Side-chain swaps in a nanobody against an archaeal Smr domain-containing protein

Target, an Smr domain-containing protein from Archaea: MRVKKIKTNCGDFLKLDLHFLSVWQAKEKIRQHLKIAKEFRLSGLYLIHGFNNGNKIKTYIRGGSLENSLRDRGIKSNILPVKGNPGTSGILFLPSNEYCLSEI

Starting nanobody, numbered sequentially along the chain: QVQLVESGGGLVQAGGSLRLSCTASGRNIRIDNAAWFRQAPGKERDRVSAIQVESGDTWYHDSVKGRFTISRDNAKNTVYLQMNSLKPEDTAVYYCAALVSDVYDEDETTAYWGQGTQVTVSS

Modelled complex:
Amino acid sequence: MRVKKIKTNCGDFLKLDLHFLSVWQAKEKIRQHLKIAKEFRLSGLYLIHGFNNGNKIKTYIRGGSLENSLRDRGIKSNILPVKGNPGTSGILFLPSNEYCLSEI
Amino acid sequence: QVQLVESGGGLVQAGGSLRLSCTASGRNIRIDNAAWFRQAPGKERDRVSAIQVESGDTWYHDSVKGRFTISRDNAKNTVYLQMNSLKPEDTAVYYCAALVSDVYDEDETTAYWGQGTQVTVSS
């Protein structure tokens, strides 16, 4: 699994390509890189999951389970779409710029 | 293989100054982000300062604002922490950490931590 630091209009993110992982592997990689991103005060994570039917990673990320996990861990964040990229979702740490709160 | 090496720690009287250095060794690498942490005996590690190298944006913990300055020298792959007006409460092991990318192969960004350098501020 590849990780790349990227710049966006909403700050610096770690981009994780989760395409070929199991859901369990994806959960662990997200957890590890949330810690790293907070240590360096990045703005969050970009999570590449794809948008095909039967995508269990997308369902975990967009279906409420990731949001519950973040809340239970005390991580203030939004899970958001990435503009122009339906196969990617973002975790945006809060507080953030107002125009980033609904889409990144 | 990348290694982070801290230097510049030592013993200093209260009110004094020290400059910590953190150098990333390796071929064709770039520091993208860096941070300084500190840990006093029996305490949890705290984030002291951070820098986003390309933008120059910096962050400081409230306890060090106005006294400490983070900076970088990209040609030397080095990050600095200038510590002025030191207090006994600043006594700790100071660690640097960096997100490092390959200049020619941008497929991978990796986090590295240094081994730490002791700073002791006597009253």
């Amino acid at each position: 699994m590849r990780v790349k630091k990227i710049k966006t209009n909403c700050g610096d993110f770690l981009k994780l390509d989760l395409h070929f992982l199991s859901v369990w592997q994806a959960k662990e990689k997200i957890r590890q890189h949330l810690k790293i991103a907070k240590e360096f005060r990045l703005s969050g994570l970009y999570l590449i999951h794809g948008f095909n039917n039967g995508n269990k990673i997308k369902t975990y990320i967009r279906g409420g389970s990731l949001e519950n996990s973040l809340r239970d861990r005390g991580i203030k964040s939004n899970i958001l779409p990435v503009k122009g990229n339906p196969g990617t979702s973002g975790i945006l740490f809060l507080p953030s710029n107002e125009y980033c709160l609904s889409e990144i | 293989q990348v290694q982070l090496v801290e230097s510049g720690g030592g013993l200093v009287q209260a009110g004094g100054s020290l400059r910590l250095s953190c150098t990333a060794s390796g071929r064709n690498i770039r520091i993208d982000n860096a941070a300084w942490f500190r840990q006093a005996p029996g305490k949890e590690r705290d984030r002291v300062s951070a820098i986003q190298v390309e933008s120059g944006d910096t962050w400081y913990h409230d306890s060090v604002k106005g006294r400490f300055t983070i900076s970088r020298d990209n040609a030397k792959n080095t990050v600095y922490l200038q510590m002025n007006s030191l207090k006994p409460e600043d006594t700790a092991v100071y660690y640097c950490a960096a997100l490092v990318s390959d200049v020619y192969d941008e497929d991978e960004t990796t986090a590295y931590w240094g081994q730490g350098t002791q700073v002791t501020v006597s009253s």

All structures and binding changes described here were predicted computationally, not observed in experiments.

1. The double swap N33Y/T109V was predicted to be neutral, and the starting design remained the incumbent. In CDR1, Tyr33 rested against target Lys5, Phe40 and Leu42, which Asn33 had only grazed. In CDR3, Val109 touched target Val3 but lacked the hydrogen bonds from Thr109 to the Val3 and Lys5 backbone. The pose also shifted, and framework Arg45 lost its salt bridge to target Glu39, so gains and losses may have cancelled.

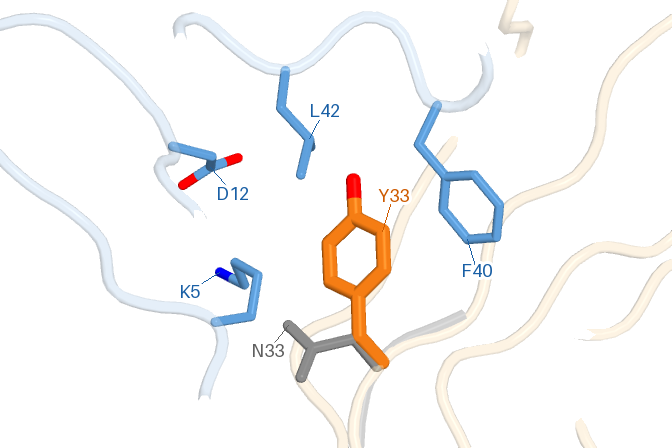
N33Y beside target Lys5, Asp12, Phe40 and Leu42, with the old binder overlaid on the new pose (old side chain gray, new orange, target residues blue). The close-ups each come from a single predicted structure, whose polar contacts are dashed; only those that persist from model to model count as bonds in the text.

2. E54Q/T109W was predicted to be tolerated, without improving on the incumbent. Gln54 in CDR2 lay closer to target Lys7 than the glutamate had. Trp109 kept the backbone hydrogen bond to target Val3 and the contact with Lys5, suggesting room for a large side chain. Elsewhere, binder Asp32 gained a salt bridge to target Lys5, while binder Asp107 lost one to target Arg2.

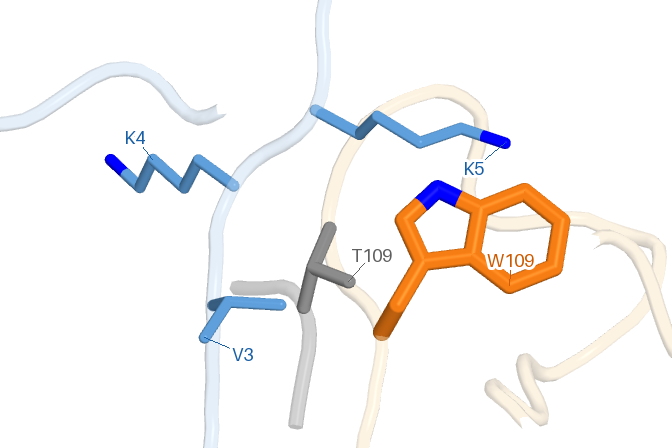
T109W with target Val3, Lys4 and Lys5.

3. L99Y/E108I, both in CDR3, was predicted to be strongly deleterious and was dropped. Leu99 had sat against the hydrophobic target residues Phe40 and Leu42, whereas Glu108 had scarcely reached the target's first three residues. The variant could not be placed reliably, and the effects of the two swaps could not be separated.

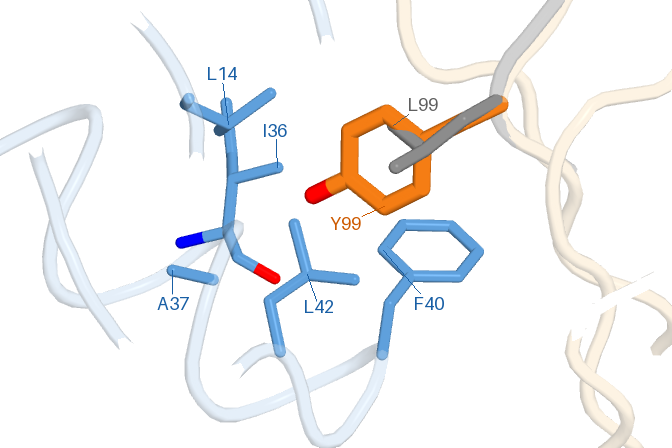
L99Y overlaid on the earlier pose, near target Leu14, Ile36, Phe40 and Leu42.

4. L99F alone was predicted to destabilize the complex severely, and no dependable pose emerged. Phenylalanine is hydrophobic like leucine, so hydrophobicity appeared insufficient. The space beside target Phe40 and Leu42 probably suited a branched aliphatic side chain better than a larger, rigid ring.

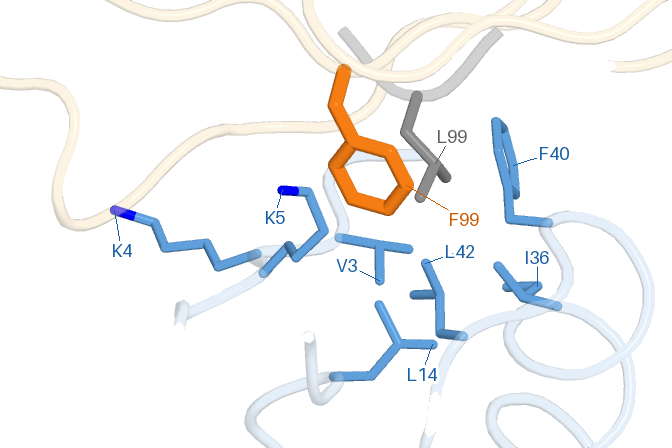
L99F among target Leu14, Ile36, Phe40, Leu42 and the strand from Val3 to Lys5.

5. N33V/L99E was also predicted to be highly damaging. It removed a lightly engaged amide from CDR1 and put a carboxylate where leucine had met target Phe40 and Leu42. The cost of burying a charge was a plausible cause, although the binding mode was uncertain and Val33 may have contributed.

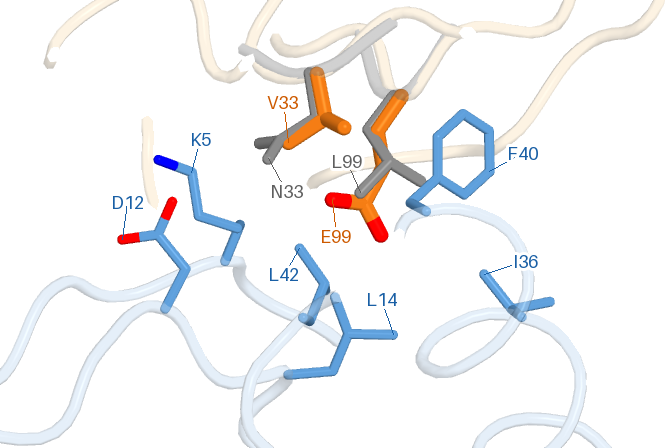
L99E and N33V overlaid on the earlier pose, near target Lys5, Asp12, Phe40 and Leu42.

6. The CDR1 pair D32N/A35F was predicted to be strongly deleterious. In the incumbent, Asp32 lay against target Lys5 and Ala35 against target Phe40. The variant lacked a trustworthy pose, leaving crowding by the new ring and loss of charge near the lysine as possible explanations.

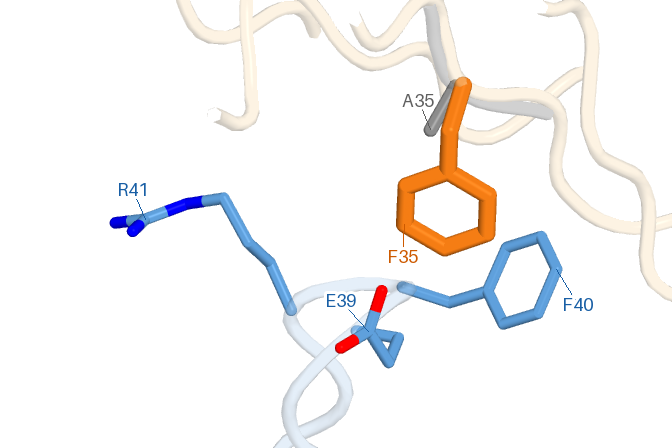
A35F overlaid on the earlier pose, beside target Glu39, Phe40 and Arg41.

7. A34G was predicted to be neutral and was not kept. This CDR1 position only brushed target Phe40 with or without its methyl group, consistent with a minor role. The salt bridge from binder Asp107 to target Arg2 disappeared at no evident cost.

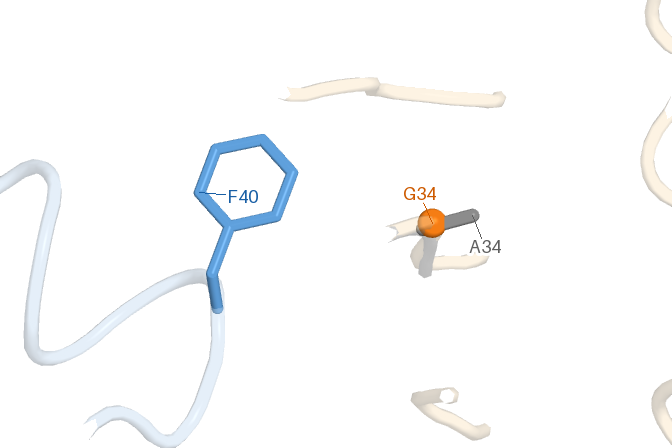
A34G beside target Phe40.

8. D32N/N33D was predicted to destabilize the complex. With the negative charge moved one position along CDR1, Asp33 formed a salt bridge to target Lys5, while Asn32 largely withdrew from it. Binder Asp107 gained a backbone hydrogen bond to target Val3, but binder Thr109 lost its contact with target Lys4 and its bond to the Lys5 backbone. The new interactions apparently did not repay these losses.

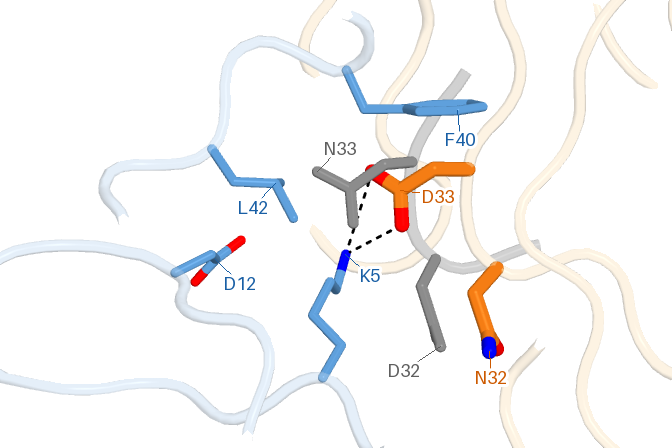
N33D and D32N with target Lys5, Asp12, Phe40 and Leu42.

9. E108V was predicted to be tolerated, leaving the starting design in place. Val108 leaned on target Arg2, which the glutamate had hardly reached, while neighboring binder Asp107 lost its salt bridge to that arginine. The exchange of an ion pair for nonpolar contact seemed roughly even.

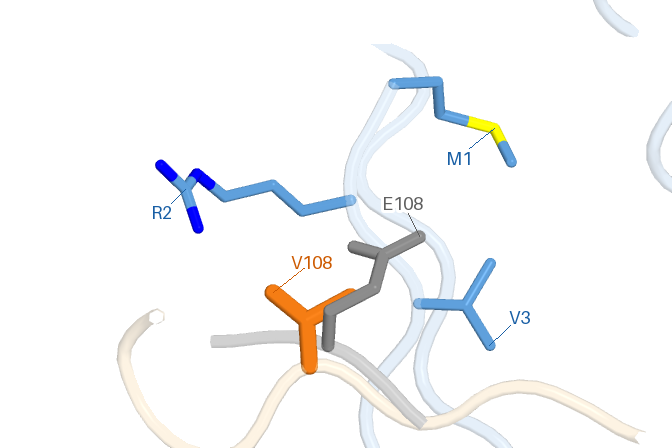
E108V with target Met1, Arg2 and Val3.

10. T109V on its own was predicted to be beneficial, and the variant became the incumbent. Valine has the shape of threonine with a methyl in place of the hydroxyl, and it favors strand geometry. It retained the backbone bond to target Val3 and the packing against Lys5. Binder Asp107 now bonded to the target Lys5 backbone and released Arg2, binder Asp32 formed a salt bridge to Lys5, and CDR2 Gln52 hydrogen-bonded to target Asp12. Better seating along the target strand may explain the gain, which N33Y had apparently offset in round 1.

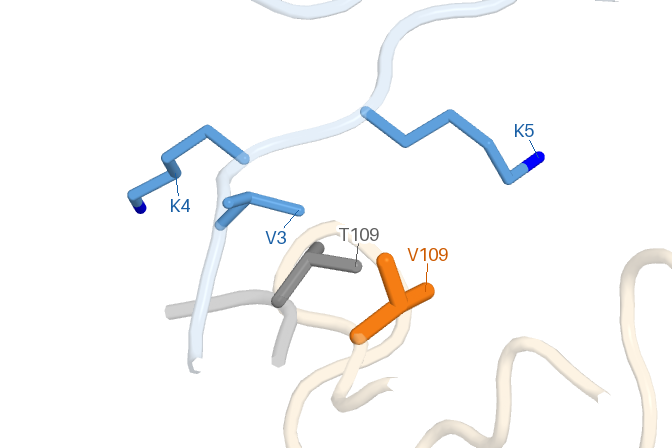
T109V with target Val3, Lys4 and Lys5.

11. On the new incumbent, D32Y was predicted to be severely damaging. Tyr32 still touched target Lys5 and added a hydrogen bond to target Asp12, but it could not preserve the salt bridge. Binder Asn33 also lost its own bond to Asp12, and binder Leu99 its contact with target Leu42. The bulky ring probably disturbed a polar network better served by short side chains.

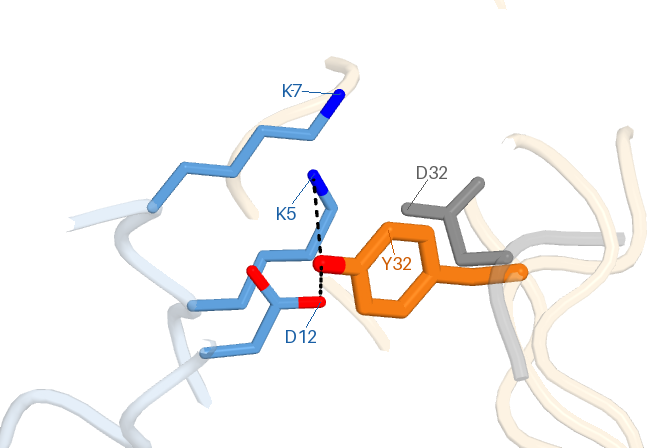
D32Y with target Lys5, Lys7 and Asp12.

12. N33T was predicted to destabilize the complex greatly. In the incumbent, Asn33 lay against target Lys5 and Phe40 and hydrogen-bonded to Asp12, whereas Thr33 offered only a hydrogen bond to Lys5. Framework Arg47 also lost its bond to the target Lys38 backbone. Threonine, shorter and branched near the main chain, may have been unable to span the same site.

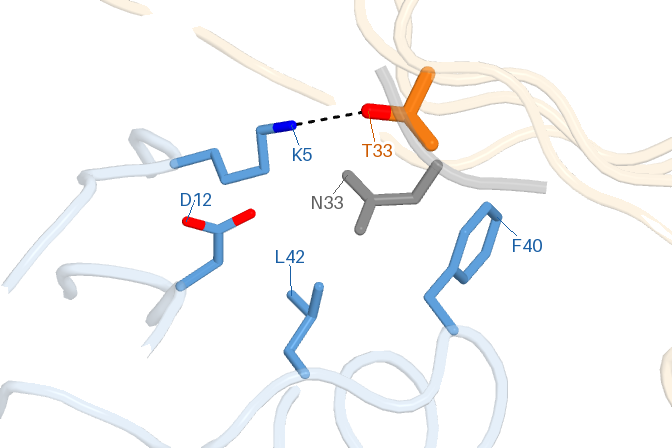
N33T with target Lys5, Asp12, Phe40 and Leu42.

13. A35Y/V109Q was predicted to be highly deleterious, with no reliable placement on the target. Gln109 replaced the valine paired with target Val3, and Tyr35 introduced a large ring near target Glu39 and Phe40. The parallel with round 6 suggested limited room at binder position 35, although neither round isolated that swap.

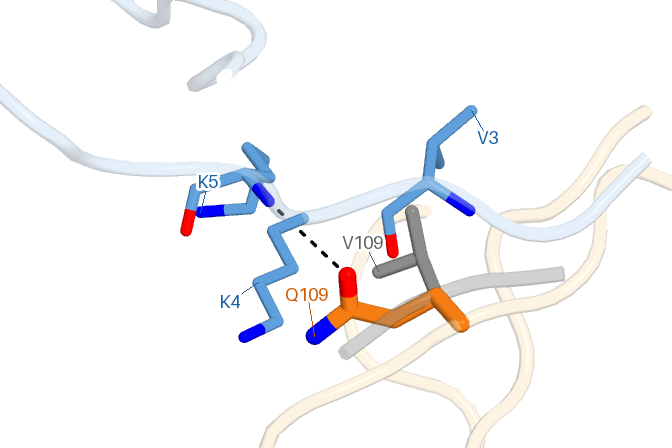
V109Q with target Val3, Lys4 and Lys5.

14. W59Y/A111Y was predicted to be neutral and was not carried forward. In CDR2, Tyr59 lay against target Arg41 as tryptophan had. In CDR3, Tyr111 kept the contact with target Phe40, reached Ile36, and formed hydrogen bonds to Glu39 and, through its backbone, to Met1. These additions may have been offset by losses elsewhere, including the bond from binder Asn33 to target Asp12.

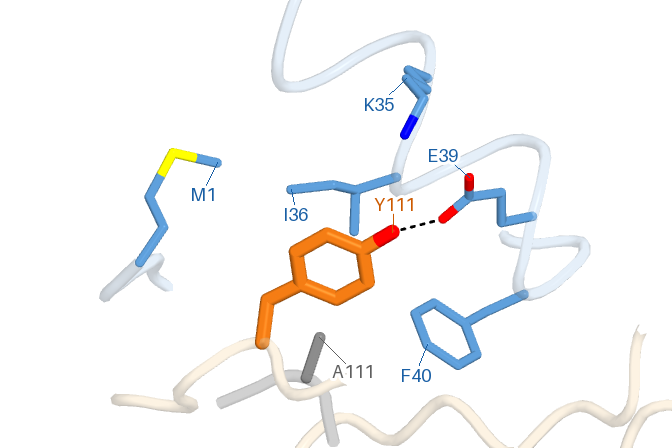
A111Y with target Met1, Lys35, Ile36, Glu39 and Phe40.

15. L99D was predicted to be strongly damaging and left the binding mode unresolved. A short, charged side chain is a poor substitute for leucine against target Phe40 and Leu42. Together with rounds 3 to 5, this suggested that the site required both nonpolar character and a particular shape.

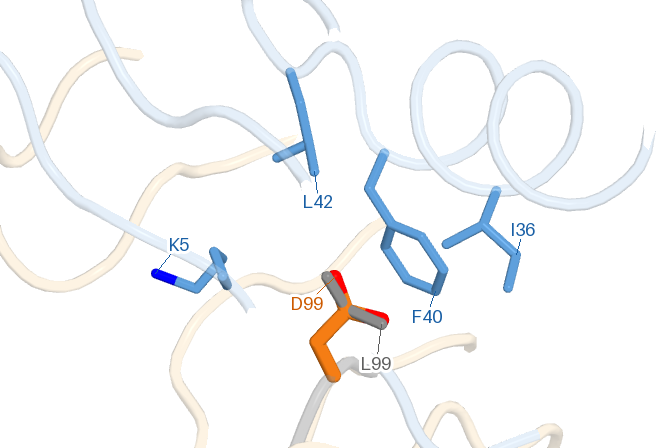
L99D overlaid on the earlier pose, near target Lys5, Ile36, Phe40 and Leu42.

16. The CDR3 pair A98T/V109I was predicted to destabilize the complex severely. Local contacts did not explain this: Thr98 remained marginal to target Phe40, and Ile109 engaged target Val3 and Lys5 as valine had. Binder Asn33 and Gln52 both lost their hydrogen bonds to target Asp12, pointing to a possible indirect effect of either swap.

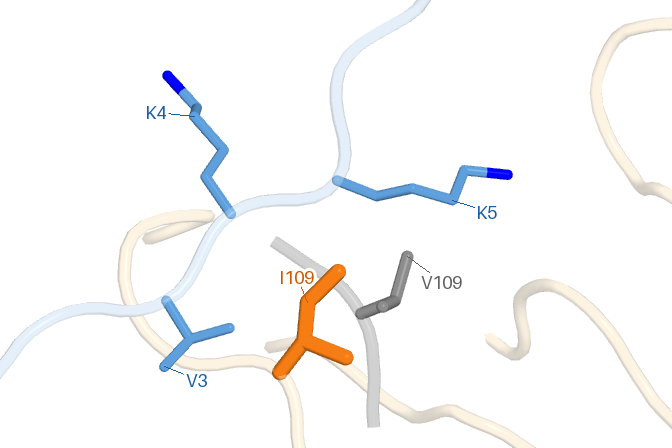
V109I with target Val3, Lys4 and Lys5.

17. D107G/A111E was predicted to be advantageous, and both swaps joined T109V in the incumbent. Gly107 preserved the main-chain hydrogen bond to target Lys5, which needs no side chain. Glu111 kept the contact with target Phe40, extended to Ile36 and made a backbone bond to Met1, despite lying near the like-charged Glu39. Its longer reach or the flexibility of glycine may have helped, outweighing the loss of the bond from binder Asn33 to target Asp12.

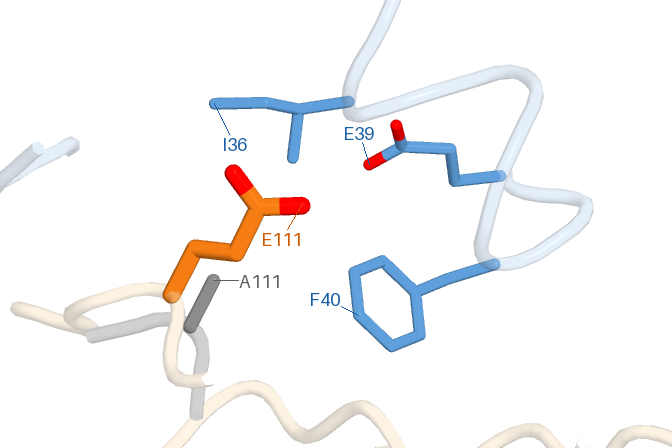
A111E with target Ile36, Glu39 and Phe40.

18. Q52N/E108W was predicted to stabilize the complex further, and both swaps were retained. The shorter Asn52 still hydrogen-bonded to target Asp12. Trp108 gave up the glutamate's salt bridge to target Arg2 but spread across Arg2, Val3 and Lys4, whose aliphatic portions can support an indole ring. Binder Glu106 gained a backbone hydrogen bond to target Lys4, while binder Glu111 lost its bond to target Met1. The broader packing was a plausible cause, but neither swap was tested alone.

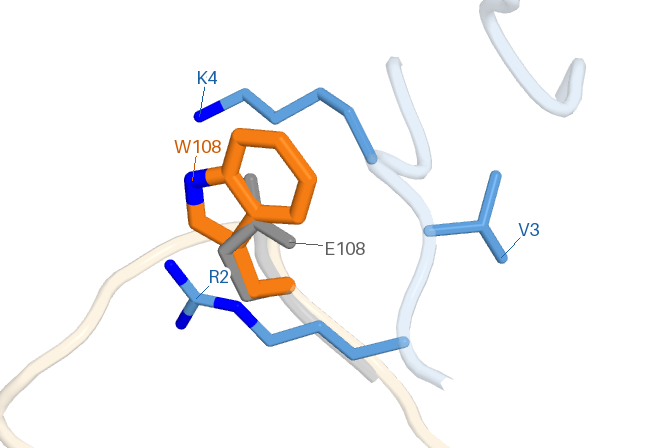
E108W with target Arg2, Val3 and Lys4.

19. E54N was predicted to be neutral, and the incumbent stood. Glu54 had formed a salt bridge with target Lys7, whereas Asn54 only skimmed target Lys5. The ion pair therefore seemed dispensable, in keeping with the tolerance of glutamine here in round 2.

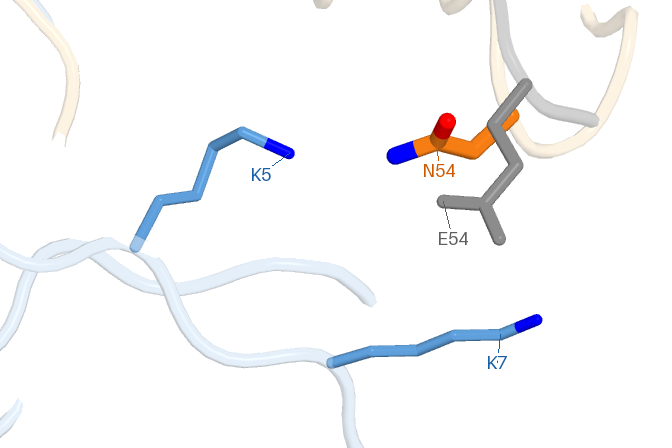
E54N with target Lys5 and Lys7.

The best design overall came from round 18. It carried Q52N/D107G/E108W/T109V/A111E and was predicted to bind far better than the starting nanobody, with a confidently modelled interface.

Final sequence: QVQLVESGGGLVQAGGSLRLSCTASGRNIRIDNAAWFRQAPGKERDRVSAINVESGDTWYHDSVKGRFTISRDNAKNTVYLQMNSLKPEDTAVYYCAALVSDVYDEGWVTEYWGQGTQVTVSS

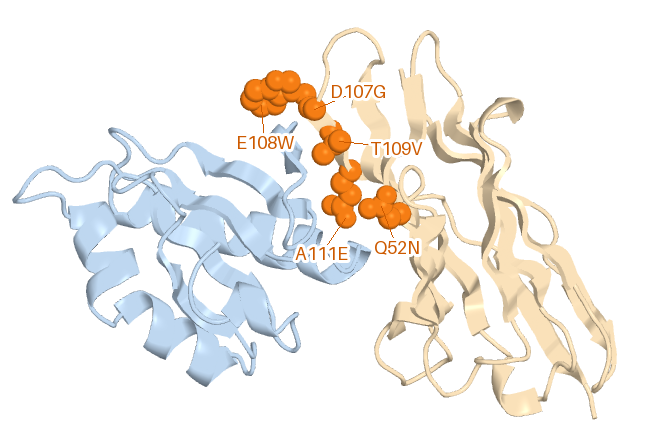
The final complex, with the target in pale blue, the binder in pale orange and side chains that differ from the start as orange spheres.

The predictions favored a binder that paired its CDR3 backbone with the target strand from Val3 to Lys5. Valine at binder position 109 was the only swap beneficial in isolation. Glycine at 107, tryptophan at 108 and glutamate at 111 were each favored as part of a pair. Target Phe40 was best met by binder Leu99 and the small Ala35 and Ala97, and target Arg41 by an aromatic ring at binder position 59. Target Lys5 and Asp12 were suited by the binder's short polar Asp32, Asn33 and Asn52.

The predictions argued against aromatic or acidic residues at binder position 99, tyrosine at 32 and threonine at 33, and, less certainly, against large rings at 35. The combination A98T/V109I was also strongly disfavored. Overall, backbone pairing and close side-chain fit appeared to matter more than individual salt bridges to target Arg2 or Lys7.